# Shaping a minibinder against a KOW domain-containing protein

A phenylalanine ends the chain of the target, a KOW domain-containing protein from Sar, and offers its ring at one edge of the binding site. The site continues across nonpolar strand and loop residues, flanked by arginines, to the target's N-terminal loop. A 65-residue minibinder covers this surface mainly with its second and third helices.

Target sequence: MVNFPFLTPGKVVIILQGRFAGKKAIIVKTFEGTYERKFGHALVAGIERAPLRVTKSMSKKKIAKRSKCKPFVKFINLRHIMPTRYQVDIDVKSVLKASDLAPDAQKDRTEAKKRVKELFNARYLQKPGNNPGIKFFYEKLRF

Starting binder: LEELYRRALRRVEIIGSEDHYEGFMMMSGHLIEKGNFDFLRDYLETMVRWLKRVHPKAFLDDPHN

Computed backbone of the complex, before any changes:
């Protein structure tokens, strides 16, 4: 049975398959494999659409609209993520639990996604500090 | 499996950034060290599929395409 010590809560990863392939996400919790299932999966929260760039010539209204992100939350098979060296200080576990993504909990999923969006938007407005992973997490990847 | 690994590595080196290369090496190196070659094969196939989707023109002259 293979464990991945580098896939810890707060690790920034890149999604490799599915609707969100190429997007960046944060590990919230991993679920280890069993004898019946050798591979685990992870609860992740990521950015589907990064904040847009802004210029000084834009109105305050346009700047505010472009400075918000669109998040996603999902269970991802560990075979479909690529780790990075980056770790971030965003406490997603405080607003997102695995039960929010249950098959019959669509309202819970919508509310959890809203909470994640508020958390990501708030962190984006703060200064990165000494954490280069924050800058990496919010940067748009070309692919 | 060795051919698949070389194919995936070549594409990451041509197409990917330093972060993609580091992530590839971290995951594949761990799987090789632990000897989980079934997981490694699936991971490499996923990686090649993703890279082919994001940069298909890089694969046009590759004999494995």
């Amino acid at each position: 049975m293979v464990n991945f010590p580098f896939l810890t809560p707060g690790k920034v990863v890149i999604i490799l398959q599915g609707r969100f392939a190429g997007k960046k996400a944060i590990i919230v919790k991993t679920f280890e494999g069993t004898y019946e299932r050798k591979f685990g999966h992870a609860l992740v929260a990521g950015i589907e659409r990064a904040p847009l760039r802004v210029t000084k010539s834009m109105s305050k209204k346009k700047i505010a609209k472009r400075s918000k992100c669109k998040p996603f939350v999902k269970f991802i098979n560990l075979r479909h993520i690529m780790p990075t060296r980056y770790q971030v200080d965003i406490d997603v576990k405080s607003v997102l639990k695995a039960s929010d993504l249950a098959p019959d909990a669509q309202k819970d999923r919508t509310e959890a996604k809203k909470r994640v969006k508020e958390l990501f938007n708030a962190r984006y407005l703060q200064k990165p500090g000494n954490n280069p992973g924050i800058k990496f997490f919010y940067e748009k990847l070309r692919f | 499996l060795e051919e698949l690994y070389r194919r995936a590595l070549r594409r990451v080196e041509i197409i990917g950034s330093e972060d993609h290369y580091e992530g590839f090496m971290m995951m594949s190196g761990h799987l090789i060290e632990k000897g989980n070659f079934d997981f490694l094969r699936d991971y490499l196939e996923t990686m090649v599929r993703w890279l082919k989707r994001v940069h298909p023109k890089a694969f046009l002259d590759d004999p494995h395409n």

All structures and binding outcomes here are computed predictions, and none comes from an assay. Each mutant is made from the template, the best design up to that point, and replaces it only if predicted to bind better.

## 1. M27I/F39H

Binder M27, in helix 2, touches target F4, F6 and P83. Binder F39, in helix 3, lies against target F4, L78, R79 and the target's own F39. The mutant's predicted binding is weaker than the template's, and both changes are dropped.

No reliable pose emerges. A shorter, branched side chain at 27 or a more polar ring at 39 could cover target F4 less well, but their effects cannot be separated.

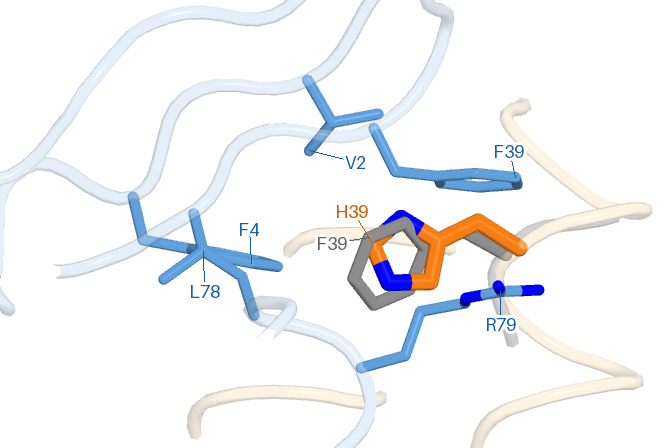
Binder F39H beside target V2, F4, F39, L78 and R79, with the old side chain gray, the new one orange and target residues blue. These views use one predicted model apiece and draw its polar contacts as dashes; the description keeps to bonds found in a majority of the models.

## 2. G23N

Binder G23, in helix 2, only grazes target M82 and P83. The change to asparagine loosens the binder's predicted hold, so glycine stays.

The mutant cannot be placed with confidence. The helix probably passes too close to the target here to admit a larger, polar side chain.

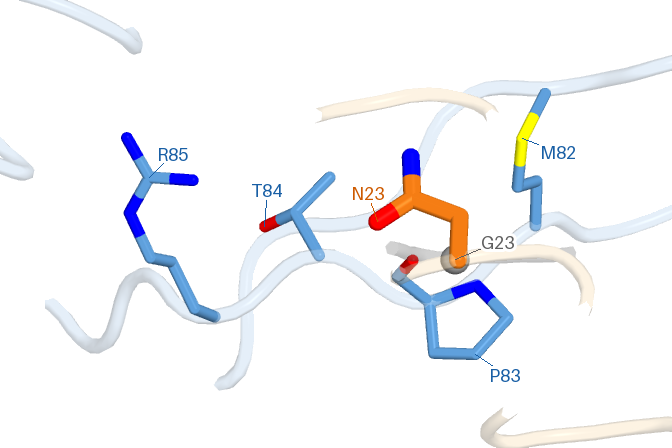
Binder G23N beside target M82, P83, T84 and R85.

## 3. N36E/Y43W

Binder N36, in a loop, touches target V2. Binder Y43, in helix 3, rests on target L16 and R79 and hydrogen-bonds to the backbone of I81. With N36E/Y43W, predicted binding improves, and this mutant becomes the template.

E36 still touches target V2. W43 keeps the tyrosine's contacts and adds target M82, while binder M27 loses target F6. An indole can donate a hydrogen bond while covering more nonpolar surface, a plausible source of the gain, although E36 may contribute.

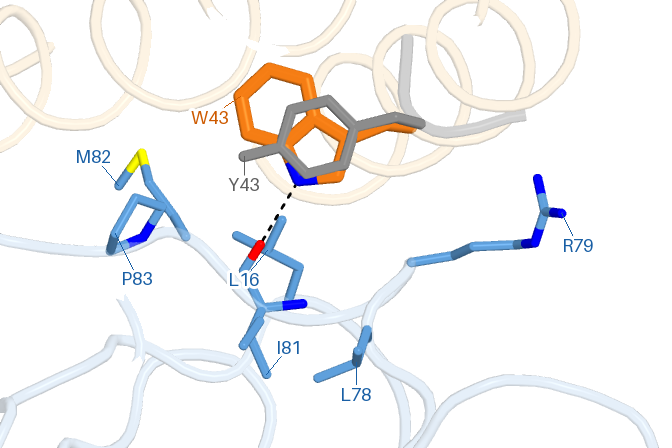
Binder Y43W beside target L16, R79, I81 and M82.

## 4. E22D

Binder E22, in helix 2, lies along target R85 and forms a salt bridge with it. Against the template, E22D is predicted to be equivalent and is not kept.

The shorter aspartate retains the bridge but gives up the packing, suggesting that reach matters little here.

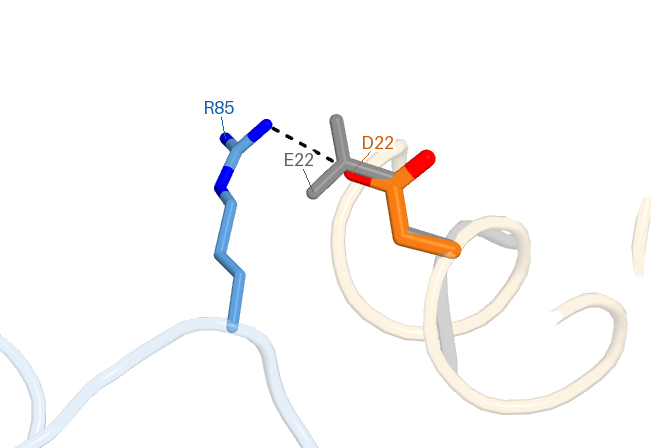
Binder E22D beside target R85.

## 5. D19E

In the template, binder D19 of helix 2 pairs with target R85, hydrogen-bonds to Y86 and touches Y86 and F136. Changing it to glutamate tightens the predicted hold, and E19 is carried forward.

E19 keeps the salt bridge and target F136 but loses Y86 in this model. The extra methylene may place the charge more comfortably, though the contacts do not explain the gain.

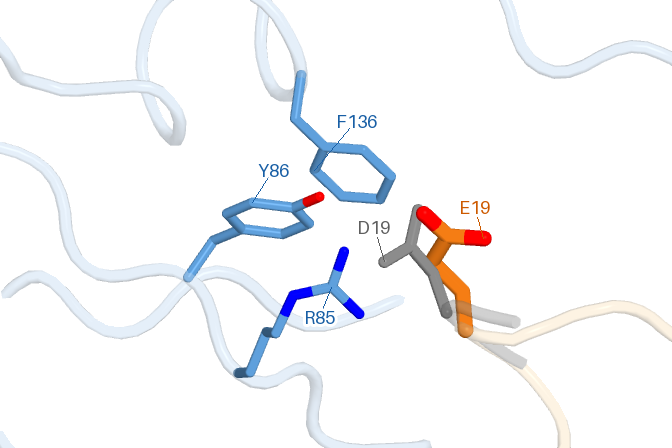
Binder D19E beside target R85, Y86 and F136.

## 6. F24M

Binder F24, in helix 2, makes only glancing contact with target M82. With F24M, predicted binding holds steady, and the template stands.

M24 has no lasting target contact. Elsewhere, binder M27 and H55 pick up target F6 and F143, respectively, while binder E19 loses its salt bridge. The ring at 24 appears to add little to the interface.

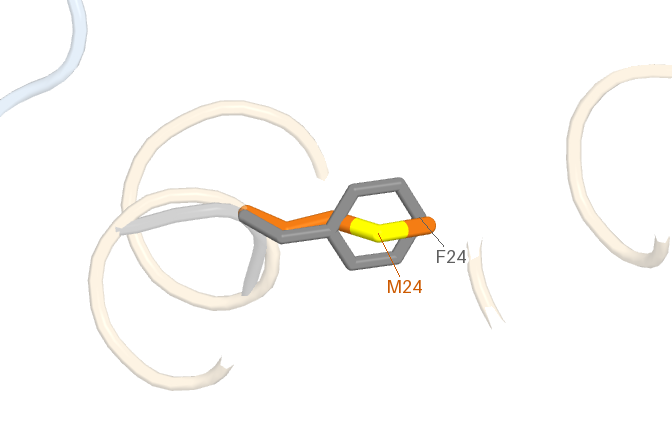
Binder F24M, with no target residue near enough to be drawn.

## 7. F24I/W50A

Binder F24 brushes target M82, whereas W50, in helix 3, spreads over target I14, L16, G22, M82 and F143. Mutant and template are equivalent in predicted binding, and neither change is retained.

I24 makes no steady contact with the target, and A50 reaches only L16. Binder M26, M27 and H30 gain packing against target T84, F6 and N3, respectively. These gains along helix 2 may offset the loss of the large ring.

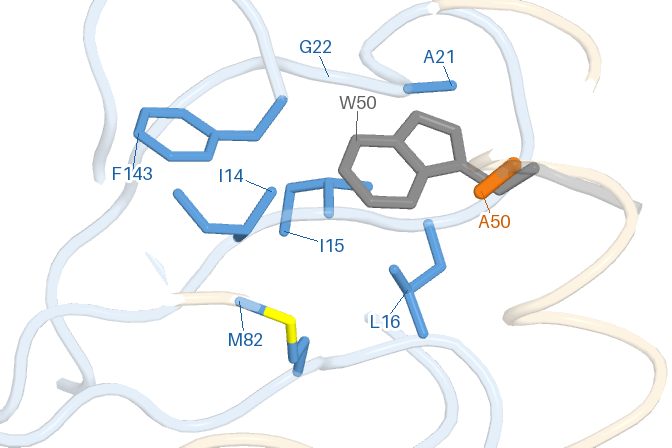
Binder W50A beside target I14, L16, G22, M82 and F143.

## 8. W43P

Binder W43 contacts target L16, R79 and M82 and hydrogen-bonds to the I81 backbone. Proline here makes the predicted hold far looser, so tryptophan stays.

The model gives no dependable pose. Proline can supply neither the indole's surface nor its hydrogen bond, and probably distorts helix 3 as well.

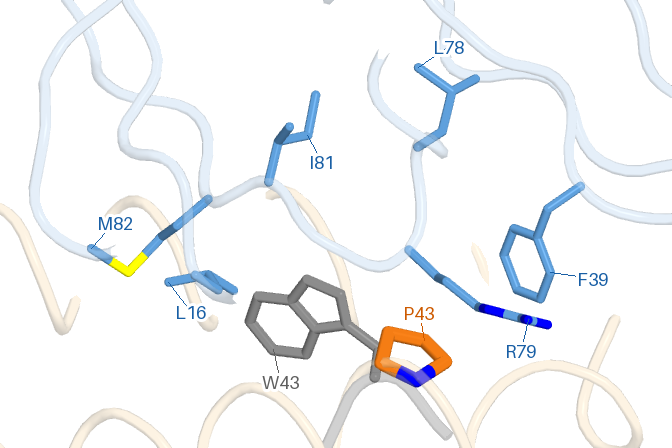
Binder W43P beside target L16, R79, I81 and M82.

## 9. E22D/F24E

Binder E22 pairs with target R85, and binder F24 sits at the fringe of target M82. With E22D/F24E, predicted binding weakens greatly, and the pair is discarded.

The new pose is uncertain. Because E22D alone is neutral in an earlier template, suspicion falls on F24E. Methionine and isoleucine are tolerated at 24, so a charge there may upset the binder's own nonpolar packing.

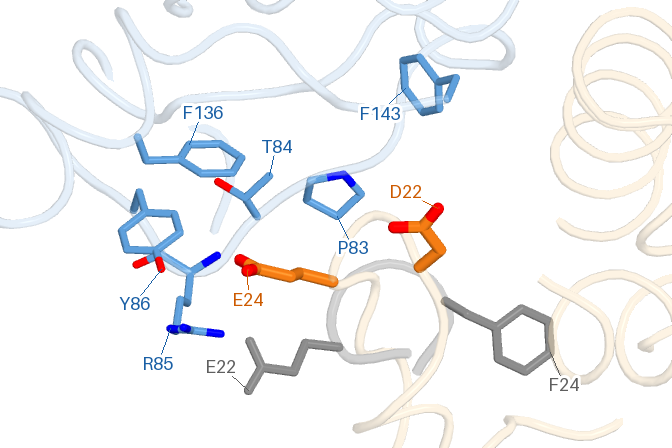
Binder E22D/F24E, laid onto the earlier design's pose, beside target P83, R85, Y86, F136 and F143.

## 10. H20Y/H55Y

Binder H20, in helix 2, touches target M82 and F143, the terminal phenylalanine. Binder H55, in a loop, scarcely reaches that ring. The mutant is predicted to bind far more strongly than the template and takes its place.

Y20 now lies against target I14 and M82, while Y55 settles on F143. The larger rings probably suit this nonpolar patch better than histidines do, but neither change can be credited alone.

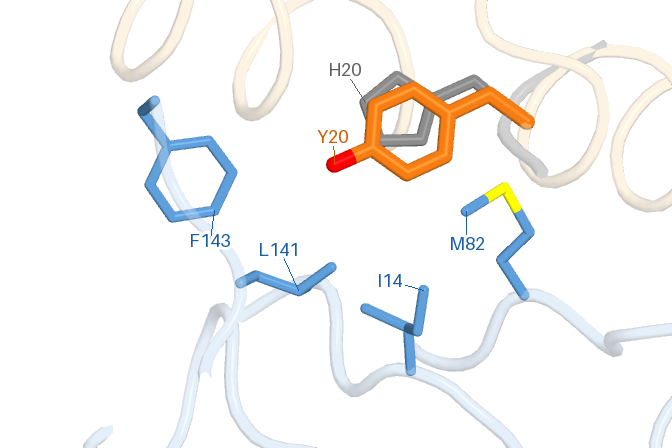
Binder H20Y beside target I14, M82, L141 and F143.

## 11. F39S/W50K

Binder F39 covers target F4, L78 and R79, and binder W50 covers target I14, L16, G22 and F143. The changes leave the predicted hold far looser and are rejected.

S39 touches only target F39, and K50 only target L16 and A21. Binder Y20 gains target F143, but binder T46, M47 and R49 lose target H80, L16 and Q17, respectively. Since alanine is tolerated at 50 in mutant 7, the likelier causes are the missing ring at 39, a charge on the nonpolar patch, or both.

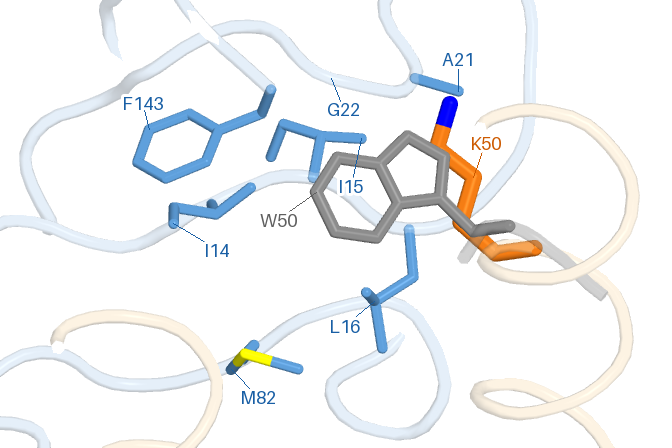
Binder W50K beside target I14, L16, A21, G22 and F143.

## 12. E19D/F39W

In this template, binder E19 engages target R85, Y86 and F136, while binder F39 meets target F4, L78 and R79. With E19D/F39W, predicted binding stays about level, and the template is unchanged.

D19 keeps the salt bridge and hydrogen bond but loses its packing. W39 adds target V2, and binder D42 stops packing against target R79. Given mutant 5, the larger ring may be compensating for the shorter acid.

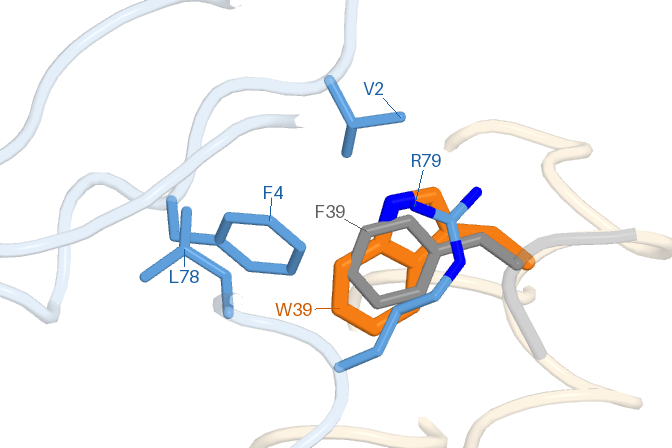
Binder F39W beside target V2, F4, L78 and R79.

## 13. H30F/V54F

Binder H30, in helix 2, hydrogen-bonds to the backbone of target N3 and rests against F4, P5 and F6. Binder V54, in helix 3, touches target F143. Relative to the template, predicted binding is equivalent, so neither change is adopted.

F30 loses the hydrogen bond but adds target V2, and F54 adds target A21. Binder Y20 and M27 gain target L141 and F6, respectively, and binder W50 hydrogen-bonds to the backbone of target I15. The new contacts may balance the lost bond.

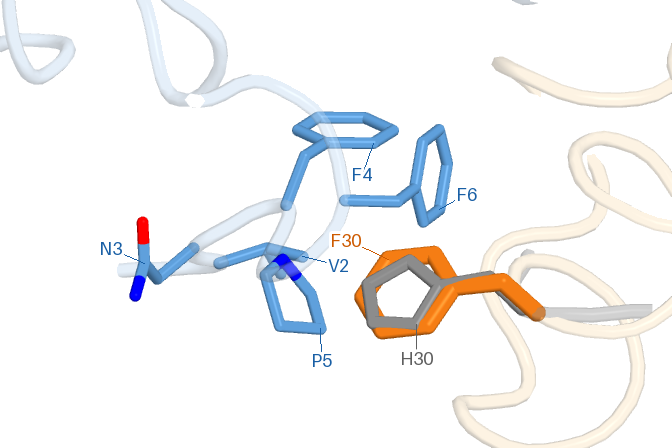
Binder H30F beside target V2, N3, F4, P5 and F6.

## 14. H30I

Binder H30, bonded to target N3 and lying along F4, P5 and F6, now changes alone. Isoleucine loosens the predicted hold, and histidine stays.

I30 keeps the packing partners but loses the hydrogen bond without gaining target V2. Binder T46 also loses target H80. A flat ring may fit the target's N-terminal loop better than a branched side chain does.

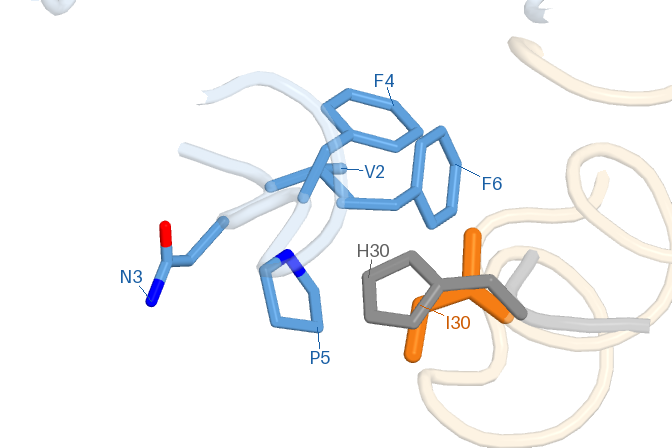
Binder H30I beside target V2, N3, F4, P5 and F6.

## 15. Y20I/W43Y

Binder Y20 touches target I14 and M82, and binder W43 contacts target L16, R79, I81 and M82. With Y20I/W43Y, predicted binding weakens, so the template remains.

I20 trades target I14 for F143. Y43 preserves the backbone hydrogen bond but loses target M82, and binder T46 loses target H80. Either smaller side chain could be responsible, probably by covering less nonpolar surface.

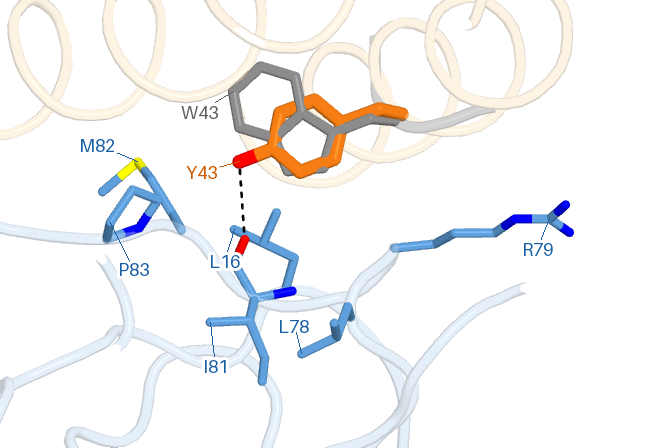
Binder W43Y beside target L16, R79, I81 and M82.

## 16. W43Y/W50F

Binder W43 and W50 share target L16. The former also contacts target R79, I81 and M82, the latter I14, G22 and F143. The mutant is predicted to bind more weakly than the template and is set aside.

Y43 again loses target M82, F50 exchanges target I14 for A21, and binder M27 regains target F6. The tolerance of alanine at 50 points toward W43Y as the cause, though no mutant tests that change alone.

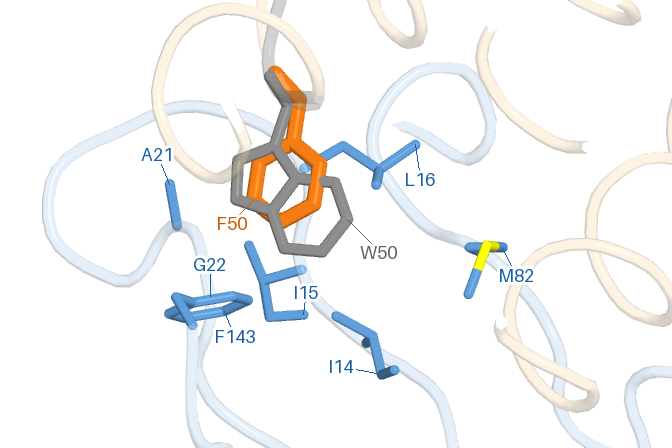
Binder W50F beside target I14, L16, A21, G22 and F143.

## The resulting design

The best design is mutant 10, which carries D19E/H20Y/N36E/Y43W/H55Y. It is predicted to bind far better than the starting binder, and its interface is modelled with confidence.

Final binder: LEELYRRALRRVEIIGSEEYYEGFMMMSGHLIEKGEFDFLRDWLETMVRWLKRVYPKAFLDDPHN

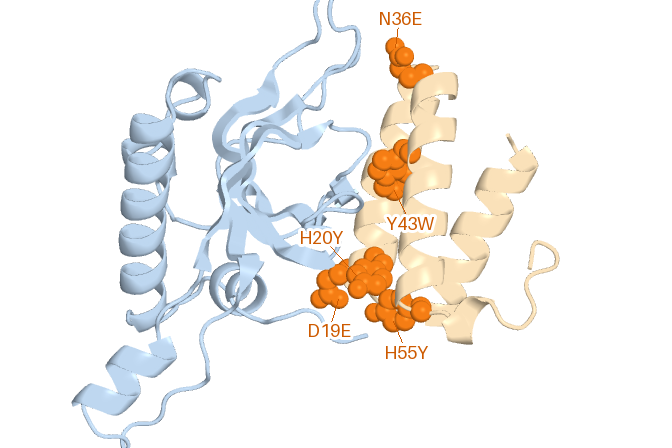
The whole final complex, with the target pale blue, the binder pale orange and side chains that differ from the start as orange spheres.

## What this target wants

The predictions favor aromatic side chains across the target's nonpolar surface. At the center, tryptophan at binder position 43 spans target L16, R79 and M82 and hydrogen-bonds to the I81 backbone. Tyrosines at 20 and 55, favored as a pair, cover target I14, M82 and F143. The target's N-terminal loop suits rings at binder positions 30 and 39, with methionine retained at 27. Tryptophan at 50 makes broad contact yet appears more dispensable.

Beside target R85, the predictions favor acidic binder residues, with glutamate at 19 and either acid at 22. They also favor keeping glycine at 23 and a nonpolar residue at 24. They argue against proline at 43, asparagine at 23 and isoleucine at 30. On the less certain evidence of paired changes, they also disfavor a polar residue at 39 and a charge at 24 or 50.